# Reshaping a minibinder for the DUF7660 domain-containing protein

The target is the DUF7660 domain-containing protein, or a domain of it: MSNDALDPFKEVMTRESLAAMIHGLCDDFHRRGEEWENRTVEDYLGALAAWITDSPGSYRYLGEEMPPDGDWTFFARALSAAVVYE

The starting minibinder: SRAELRRLLEQIEATLAELVELLKDEAFTEAVEALLADESLSDEERAERAFDIYSYFRPPIPRPLSDEERAAFRRFRALLHRYMAIAEAMQ

The predicted pose of the binder on its target:
Amino acid sequence: MSNDALDPFKEVMTRESLAAMIHGLCDDFHRRGEEWENRTVEDYLGALAAWITDSPGSYRYLGEEMPPDGDWTFFARALSAAVVYE
Amino acid sequence: SRAELRRLLEQIEATLAELVELLKDEAFTEAVEALLADESLSDEERAERAFDIYSYFRPPIPRPLSDEERAAFRRFRALLHRYMAIAEAMQ
Repeated sequence: MSNDALDPFKEVMTRESLAAMIHGLCDDFHRRGEEWENRTVEDYLGALAAWITDSPGSYRYLGEEMPPDGDWTFFARALSAAVVYE
Repeated sequence: SRAELRRLLEQIEATLAELVELLKDEAFTEAVEALLADESLSDEERAERAFDIYSYFRPPIPRPLSDEERAAFRRFRALLHRYMAIAEAMQ
């Protein structure tokens, strides 16, 4: 996979880079959507909620602190993880 | 019950060992082996580490998973949730 959008732990530090990352997810779905585990809106949104719920475990594993305020990287991580998370 | 929690933890760790063989992923294997080898951890710490492994590694493996791998991850998650539910009910 050559698209960084599939790396759920890549840091995304700005509003602009988040928008670019999401466009990358759209492009990836168009080209290779059958490789996504969560291919419907319902499955994707469910996975998004599930990963967000479980995210403290990911942050503990990384040794990172959960962001106290809005965080572009957290949002990008959740969107990327939702491609495959169950 | 404590006996049920112990049985669930054994199943959780067996499923992690199964995933090590299925995935053949170096980082995942390293994380699981570190958990299984650490004799200083309480059962609760082992369950938390297993949960952390699931939440971190489920999305970062950057390839489509086989049906067998997905089934093993689903089993792993179900066991973790059952463990947490019983542990919470005992409080």

All effects on binding described here, like the structures, are computed rather than measured in a laboratory.

## Glu48Tyr, Phe51Thr, Arg74His

What happens when the binder carries tyrosine in place of Glu48, threonine in place of Phe51 and histidine in place of Arg74?

Predicted affinity is lower. Originally, Glu48 touches target Arg60, Phe51 lies against target Asp54 and Gly57, and Arg74 forms a salt bridge with target Glu86. The variant cannot be placed reliably, so which contacts survive is unknown.

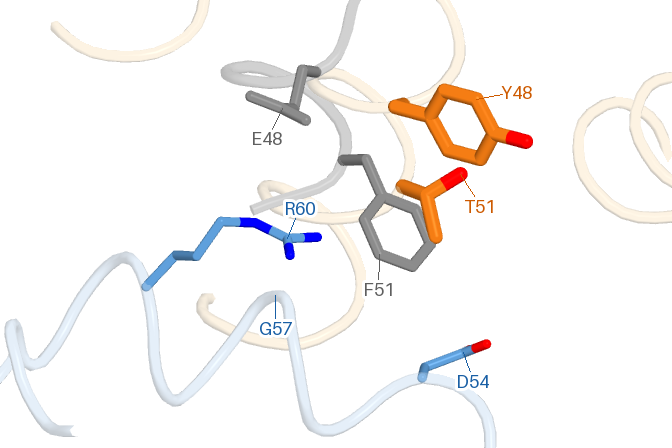
Changes at binder positions 48 and 51, old side chains gray and new orange, with target Asp54, Gly57 and Arg60 in blue. The close-ups each come from a single predicted structure, whose polar contacts are dashed; some don't hold up in repeat predictions, and the text doesn't count them.

## Tyr56Trp, Pro59Ile

What about tryptophan in place of Tyr56, with isoleucine in place of Pro59?

The pair ranks lower. Binder Tyr56 normally rests against target Phe9, Tyr61 and Leu62, and Pro59 against target Pro8, Ala81 and Tyr85. Larger side chains might crowd these hydrophobic patches, though their placement is uncertain.

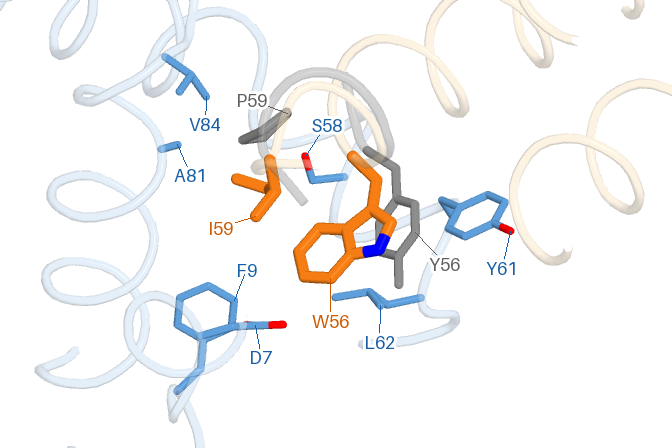
Tryptophan and isoleucine at binder positions 56 and 59, with target Phe9, Tyr61 and Ala81.

## Asp52Lys

How does lysine in place of Asp52 fare?

It comes out far behind in the prediction. Binder Asp52 forms a salt bridge with target Arg60. No dependable arrangement emerges for lysine, but reversing the charge plausibly turns attraction into repulsion.

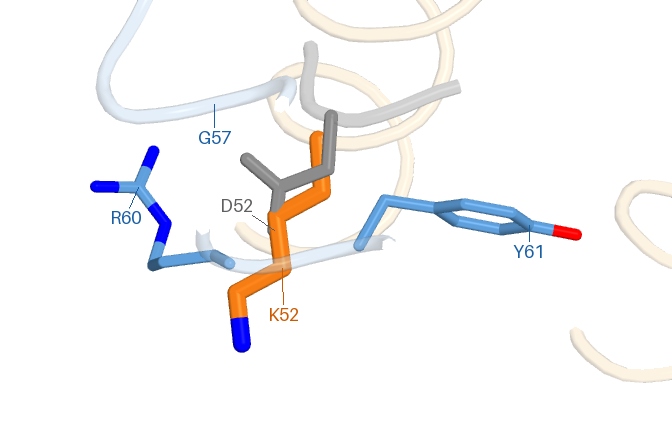
The binder's Lys52 variant laid onto the earlier pose, with target Gly57, Arg60 and Tyr61.

## Ser55Tyr, Tyr56Phe, Arg77Tyr

What follows from tyrosine in place of both Ser55 and Arg77, plus phenylalanine in place of Tyr56?

Predicted affinity is much lower, and the geometry is unresolved. Binder Ser55 and Arg77 originally hydrogen-bond to the backbone of target Ser58 and Glu86, respectively. A ring may not fit where serine approaches so closely, although this round cannot separate the causes.

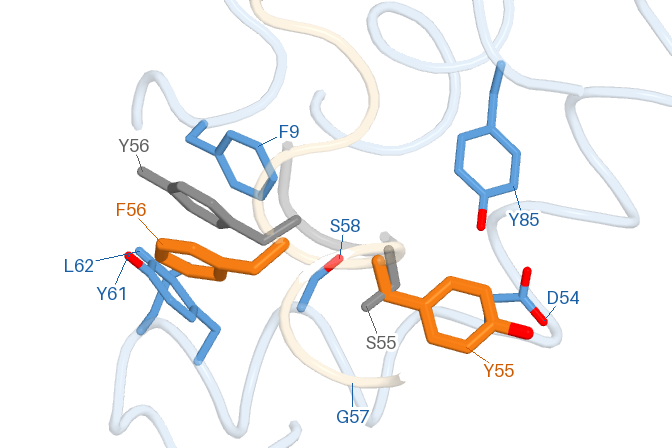
The binder's Tyr55 and Phe56 changes overlaid on the earlier pose, with target Gly57, Ser58 and Tyr61.

## Tyr54Phe

Does phenylalanine in place of Tyr54 make a difference?

It is predicted to destabilize the complex. Binder Tyr54 leans on target Tyr85 and hydrogen-bonds to the backbone of target Glu86. Phenylalanine lacks only the hydroxyl, suggesting that this bond matters, though the variant's own contacts are uncertain.

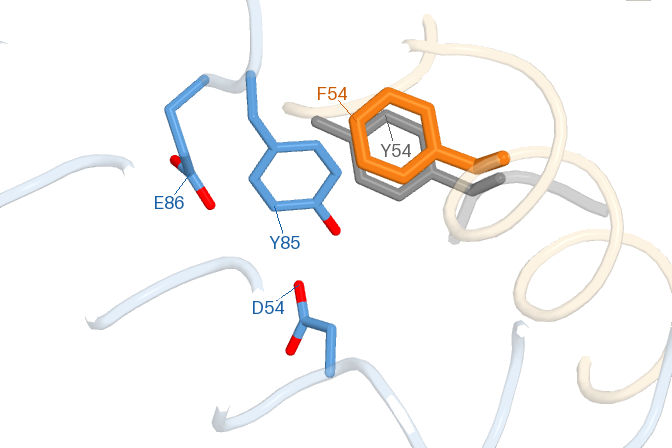
Phenylalanine at binder position 54, with target Tyr85 and Glu86.

## Glu48Arg, Tyr56Gln, Arg77Val

Where do arginine in place of Glu48, glutamine in place of Tyr56 and valine in place of Arg77 leave the binder?

It ranks far lower, with no trustworthy placement. Arginine could repel target Arg60, glutamine gives up an aromatic ring, and valine's side chain cannot hydrogen-bond to target Glu86. Any of these may contribute.

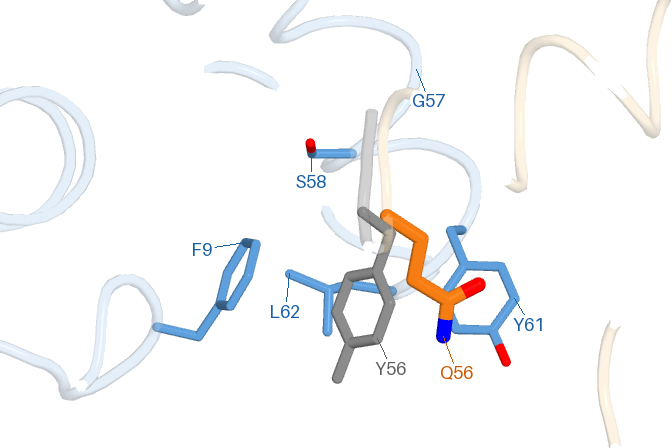
The binder's Gln56 change superimposed on the earlier pose, with target Phe9, Tyr61 and Leu62.

## Glu48Trp, Tyr56Leu, Arg58Lys

And tryptophan in place of Glu48, leucine in place of Tyr56 and lysine in place of Arg58?

Together they are predicted to destabilize the complex greatly. Binder Arg58 pairs with target Glu37 and hydrogen-bonds to the backbone of target Val84. Lysine preserves that charge, so the other changes may matter more, but the modelled complex is too uncertain to tell.

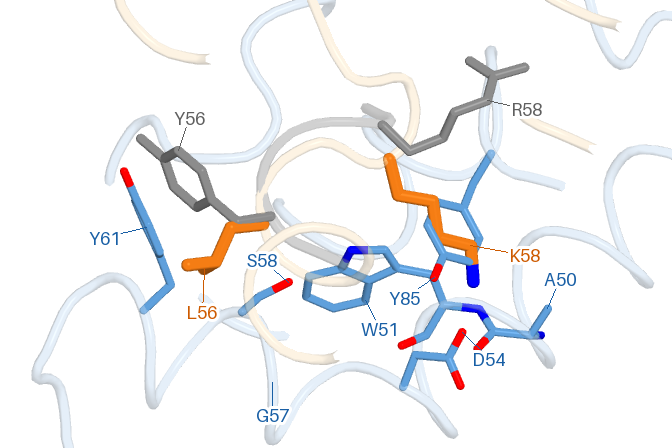
The binder's Leu56 and Lys58 changes laid onto the earlier pose, with target Ser58, Tyr61 and Tyr85.

## Phe51Tyr, Arg70Ala

What should we expect from tyrosine in place of Phe51 and alanine in place of Arg70?

The variant falls far behind in the prediction. Tyrosine adds a hydroxyl to a ring that sat against target Asp54 and Gly57, while alanine removes the long side chain that reached target Glu37. Either could be costly; the new contacts are unresolved.

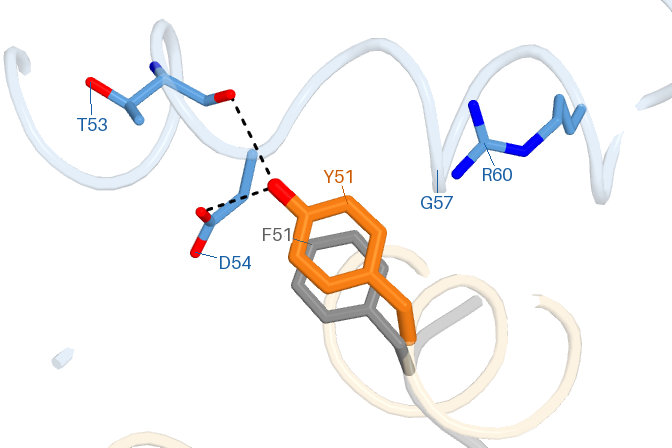
Tyrosine at binder position 51, with target Asp54, Gly57 and Arg60.

## Pro59Ala

What does alanine in place of Pro59 do?

Predicted affinity is much higher, and this becomes the parent sequence. Binder Ala59 keeps proline's contacts with target Ala81 and Tyr85 but leaves target Pro8, which hardly explains the gain. The reason may lie in the backbone: position 59 belongs to the binder's third helix, and alanine restores the amide hydrogen and freedom that proline lacks.

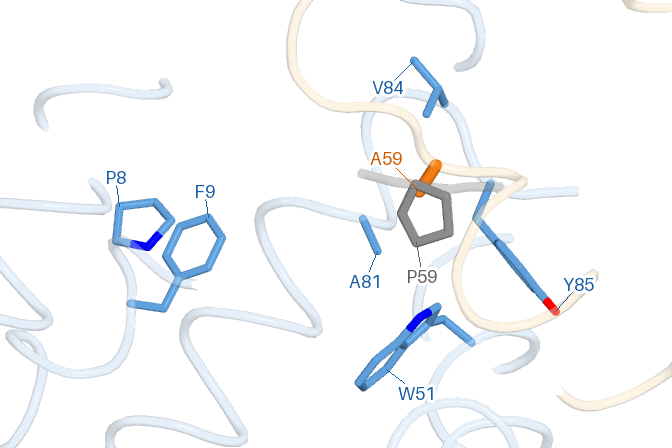
Alanine at binder position 59, with target Pro8, Ala81 and Tyr85.

## Ala27Glu, Tyr56Pro, Pro64Tyr

How does this parent sequence respond to glutamate in place of Ala27, proline in place of Tyr56 and tyrosine in place of Pro64?

The result ranks far lower and has no clear docking arrangement. Binder Ala27 only grazes target Tyr61, and Pro64 touches target Glu35. Tyr56 nestles among target Leu6, Ser58, Tyr61 and Leu62, so proline there might both remove packing and distort the helix.

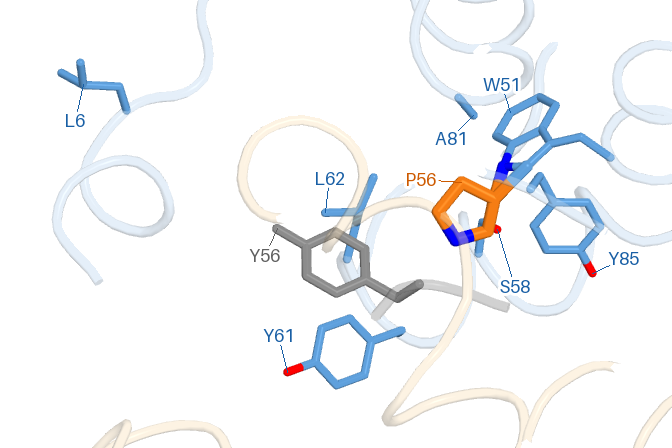
Proline at binder position 56, with target Leu6, Tyr61 and Leu62.

## Arg58Glu

Which way does glutamate in place of Arg58 move the prediction?

Predicted affinity is far lower. In the parent sequence, Arg58 forms salt bridges with target Glu37 and Glu86. Another carboxylate would probably be repelled by both, though where it settles is unclear.

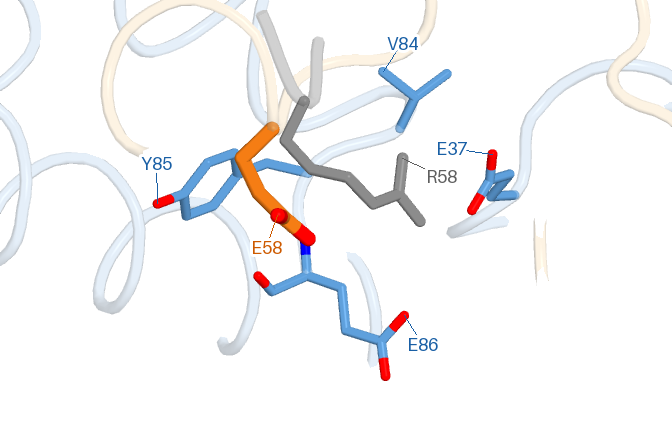
The binder's Glu58 variant overlaid on the earlier pose, with target Glu37 and Glu86.

## Ser55Lys, Arg74Tyr

What comes of lysine in place of Ser55 and tyrosine in place of Arg74?

They are predicted to destabilize the complex severely, leaving its geometry in doubt. Lysine may be too long for serine's spot against target Gly57 and Ser58, and tyrosine cannot reproduce arginine's salt bridge to target Glu86.

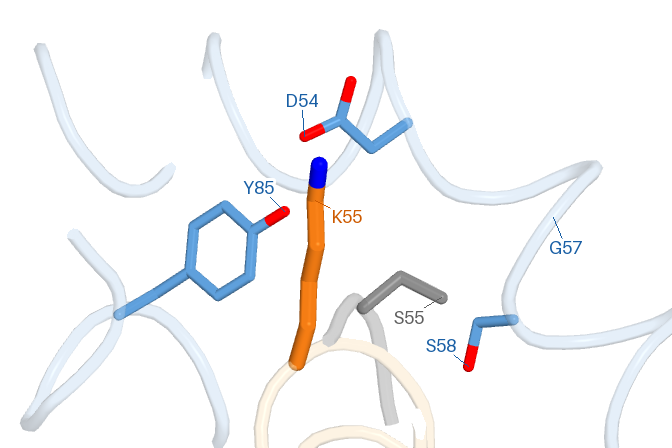
Lysine at binder position 55, with target Gly57 and Ser58.

## Asp25Glu, Arg70Gly

How about glutamate in place of Asp25 and glycine in place of Arg70?

This design ranks much lower. Binder position 25, in a loop, makes no lasting target contact before or after. Gly70 loses arginine's contact with target Glu37, and binder Arg58 loses its salt bridge to the same residue. Those losses are plausible causes, and glycine may also loosen the fourth helix.

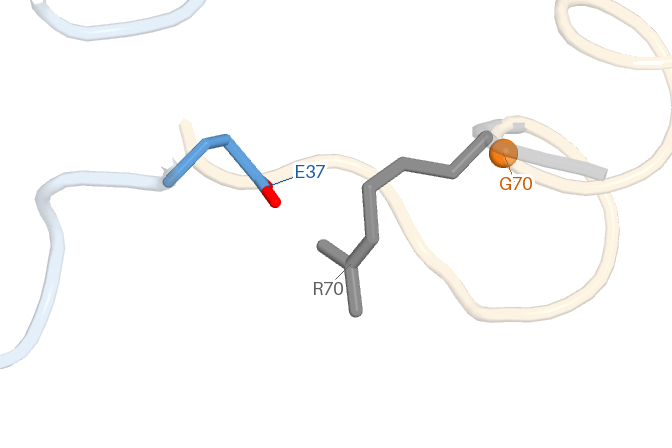
Glycine at binder position 70, with target Glu37.

## Ala27Val, Phe51Arg, Tyr56Phe

Where would you rank valine in place of Ala27, arginine in place of Phe51 and phenylalanine in place of Tyr56?

The combination comes out far behind in the prediction. Arginine replaces a flat ring against target Asp54 and Gly57 with a flexible, charged chain, while the other changes alter neighbors of target Tyr61. Without a reliable structure, the cause stays open.

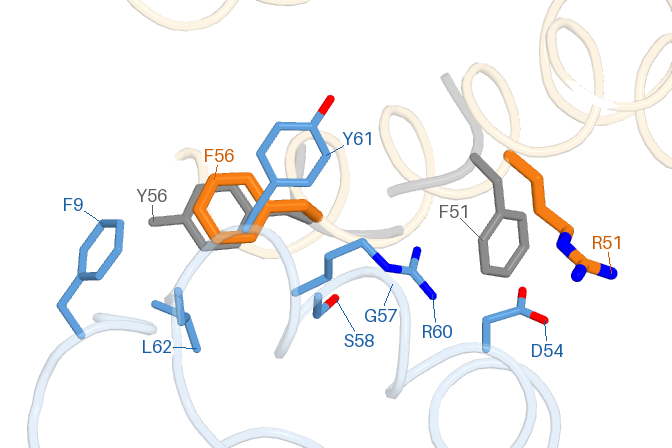
Arginine and phenylalanine at binder positions 51 and 56, with target Asp54, Gly57 and Tyr61.

## Arg58Glu, Ile61Val

What if glutamate in place of Arg58 comes with valine in place of Ile61?

Predicted affinity is again far lower. Binder Ile61, in a loop, merely brushes target Ala5. The new contacts are uncertain, but repulsion from target Glu37 and Glu86 remains the likely explanation.

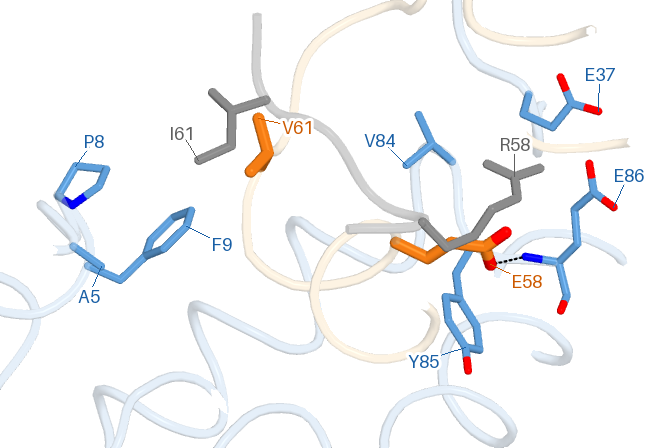
Glutamate and valine at binder positions 58 and 61, with target Ala5, Glu37 and Glu86.

## Arg58Lys, Ala59Arg

How do lysine in place of Arg58 and arginine in place of Ala59 fare together?

They are predicted to stabilize the complex, and both enter the parent sequence. Binder Lys58 keeps the salt bridges to target Glu37 and Glu86. Arg59 trades contact with target Ala81 and Tyr85 for a hydrogen bond to the backbone of target Leu6. Binder Ser55 and Tyr56 also gain hydrogen bonds, to target Trp51 and Leu6 respectively, so the benefit may be distributed.

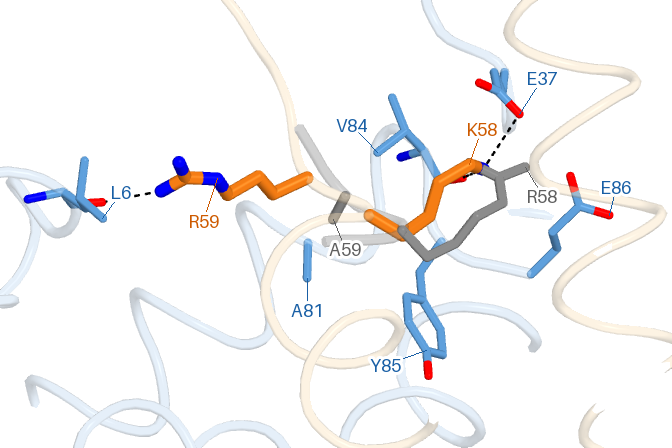
Lysine and arginine at binder positions 58 and 59, with target Leu6, Glu37 and Glu86.

## Arg59Ala, Pro60Lys, Pro62Arg

What happens with alanine in place of Arg59, lysine in place of Pro60 and arginine in place of Pro62?

This variant comes out ahead in the prediction and becomes the parent sequence. The hydrogen bonds to target Leu6 disappear, but binder Ala59 settles against target Phe9 and Ala81. Lys60 leaves proline's neighbors, target Ser80, Val83 and Val84, to lie along target Pro8 and Phe9 and form a salt bridge with Asp7.

In the binder's loop, Pro62 only skims target Arg32, whereas Arg62 touches target Pro8 and hydrogen-bonds to Ser80. These new polar contacts may outweigh the losses, though no single change can take the credit.

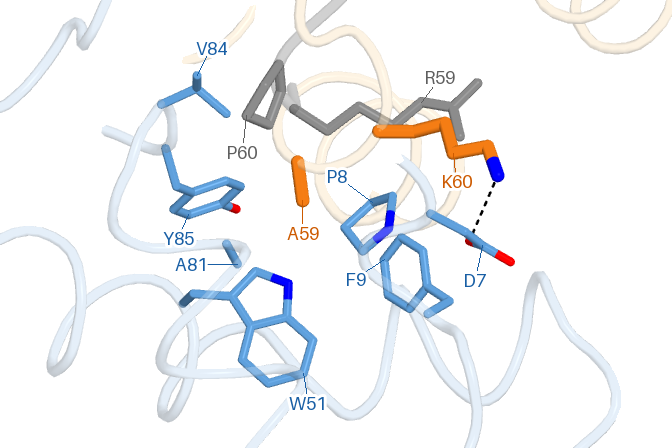
The binder's Ala59 and Lys60 changes, with the old binder laid onto the new pose, and target Asp7, Phe9 and Ala81.

## Tyr56Asn

What is the effect of asparagine in place of Tyr56?

It ranks lower. Binder Asn56 touches target Ser58 and Tyr61 but loses tyrosine's contacts with target Phe9 and Leu62, and the hydrogen bonds of binder Ser55 rearrange. A short polar side chain probably covers this hydrophobic patch less well.

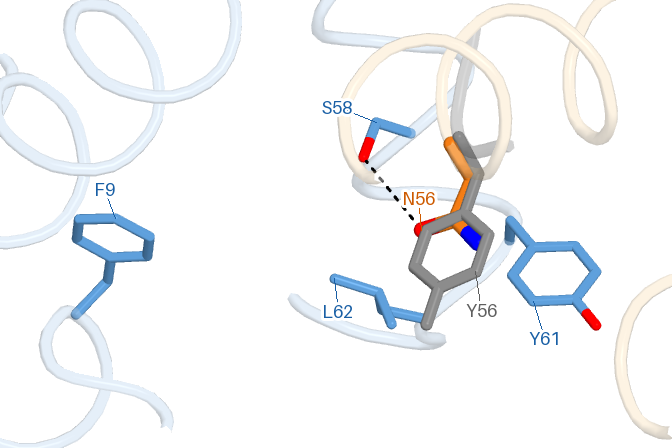
Asparagine at binder position 56, with target Phe9, Ser58, Tyr61 and Leu62.

## Ser55Val, Lys58Gln, Leu65Ser

What do valine in place of Ser55, glutamine in place of Lys58 and serine in place of Leu65 bring?

Predicted affinity is much lower. Binder Val55 touches target Asp54 and Ser58 without serine's hydrogen bonds to them. Gln58 still bonds to the target backbone but carries no charge, and Ser65 loses leucine's faint contact with target Glu37. Binder Lys60 also loses its salt bridge to target Asp7, suggesting that the disturbance spreads.

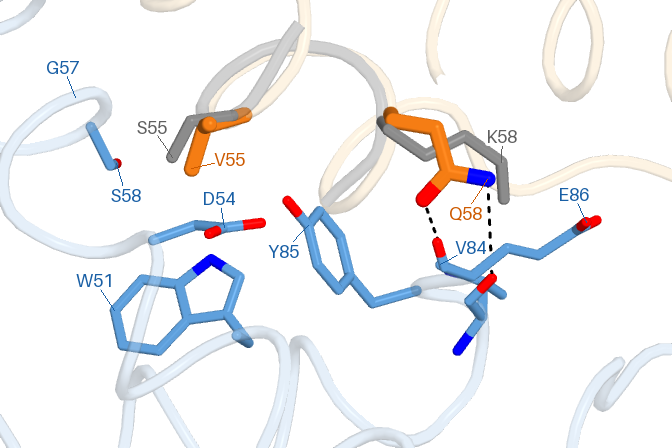
Valine and glutamine at binder positions 55 and 58, with target Asp54, Ser58, Val84 and Glu86.

## What the predictions favor

The best design has lysine in place of Arg58, alanine in place of Pro59, lysine in place of Pro60 and arginine in place of Pro62. It ranks far higher than the start, with a confidently predicted interface.

Its sequence: SRAELRRLLEQIEATLAELVELLKDEAFTEAVEALLADESLSDEERAERAFDIYSYFKAKIRRPLSDEERAAFRRFRALLHRYMAIAEAMQ

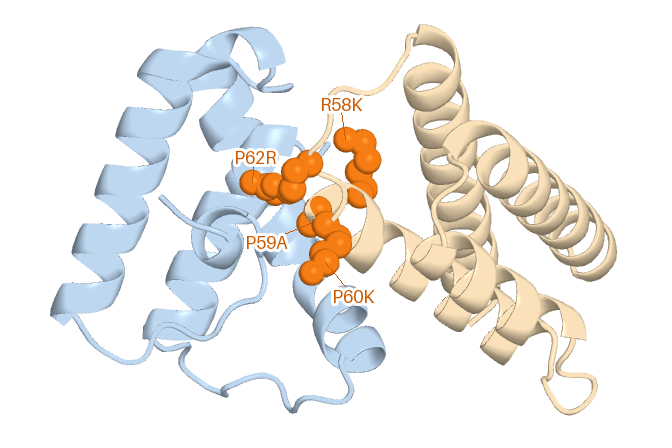
The whole final complex, target pale blue and binder pale orange, with side chains that differ from the start as orange spheres.

The binder's third helix carries most of the interface. There, single changes show that the predictions favor an acid at 52 facing target Arg60, tyrosine's hydroxyl at 54, tyrosine at 56 against the target's hydrophobic patch, and alanine over proline at 59.

With less certainty, because the changes came in groups, they favor phenylalanine at binder position 51, a small hydrogen-bonding serine at 55, and long, positive side chains at 58, 60 and 62. They also favor keeping binder Glu48 and the arginines at 70, 74 and 77.

Above all, the predictions argue against charge reversal at binder positions 52 and 58, and more tentatively against bulk at 55 or shortening Arg70.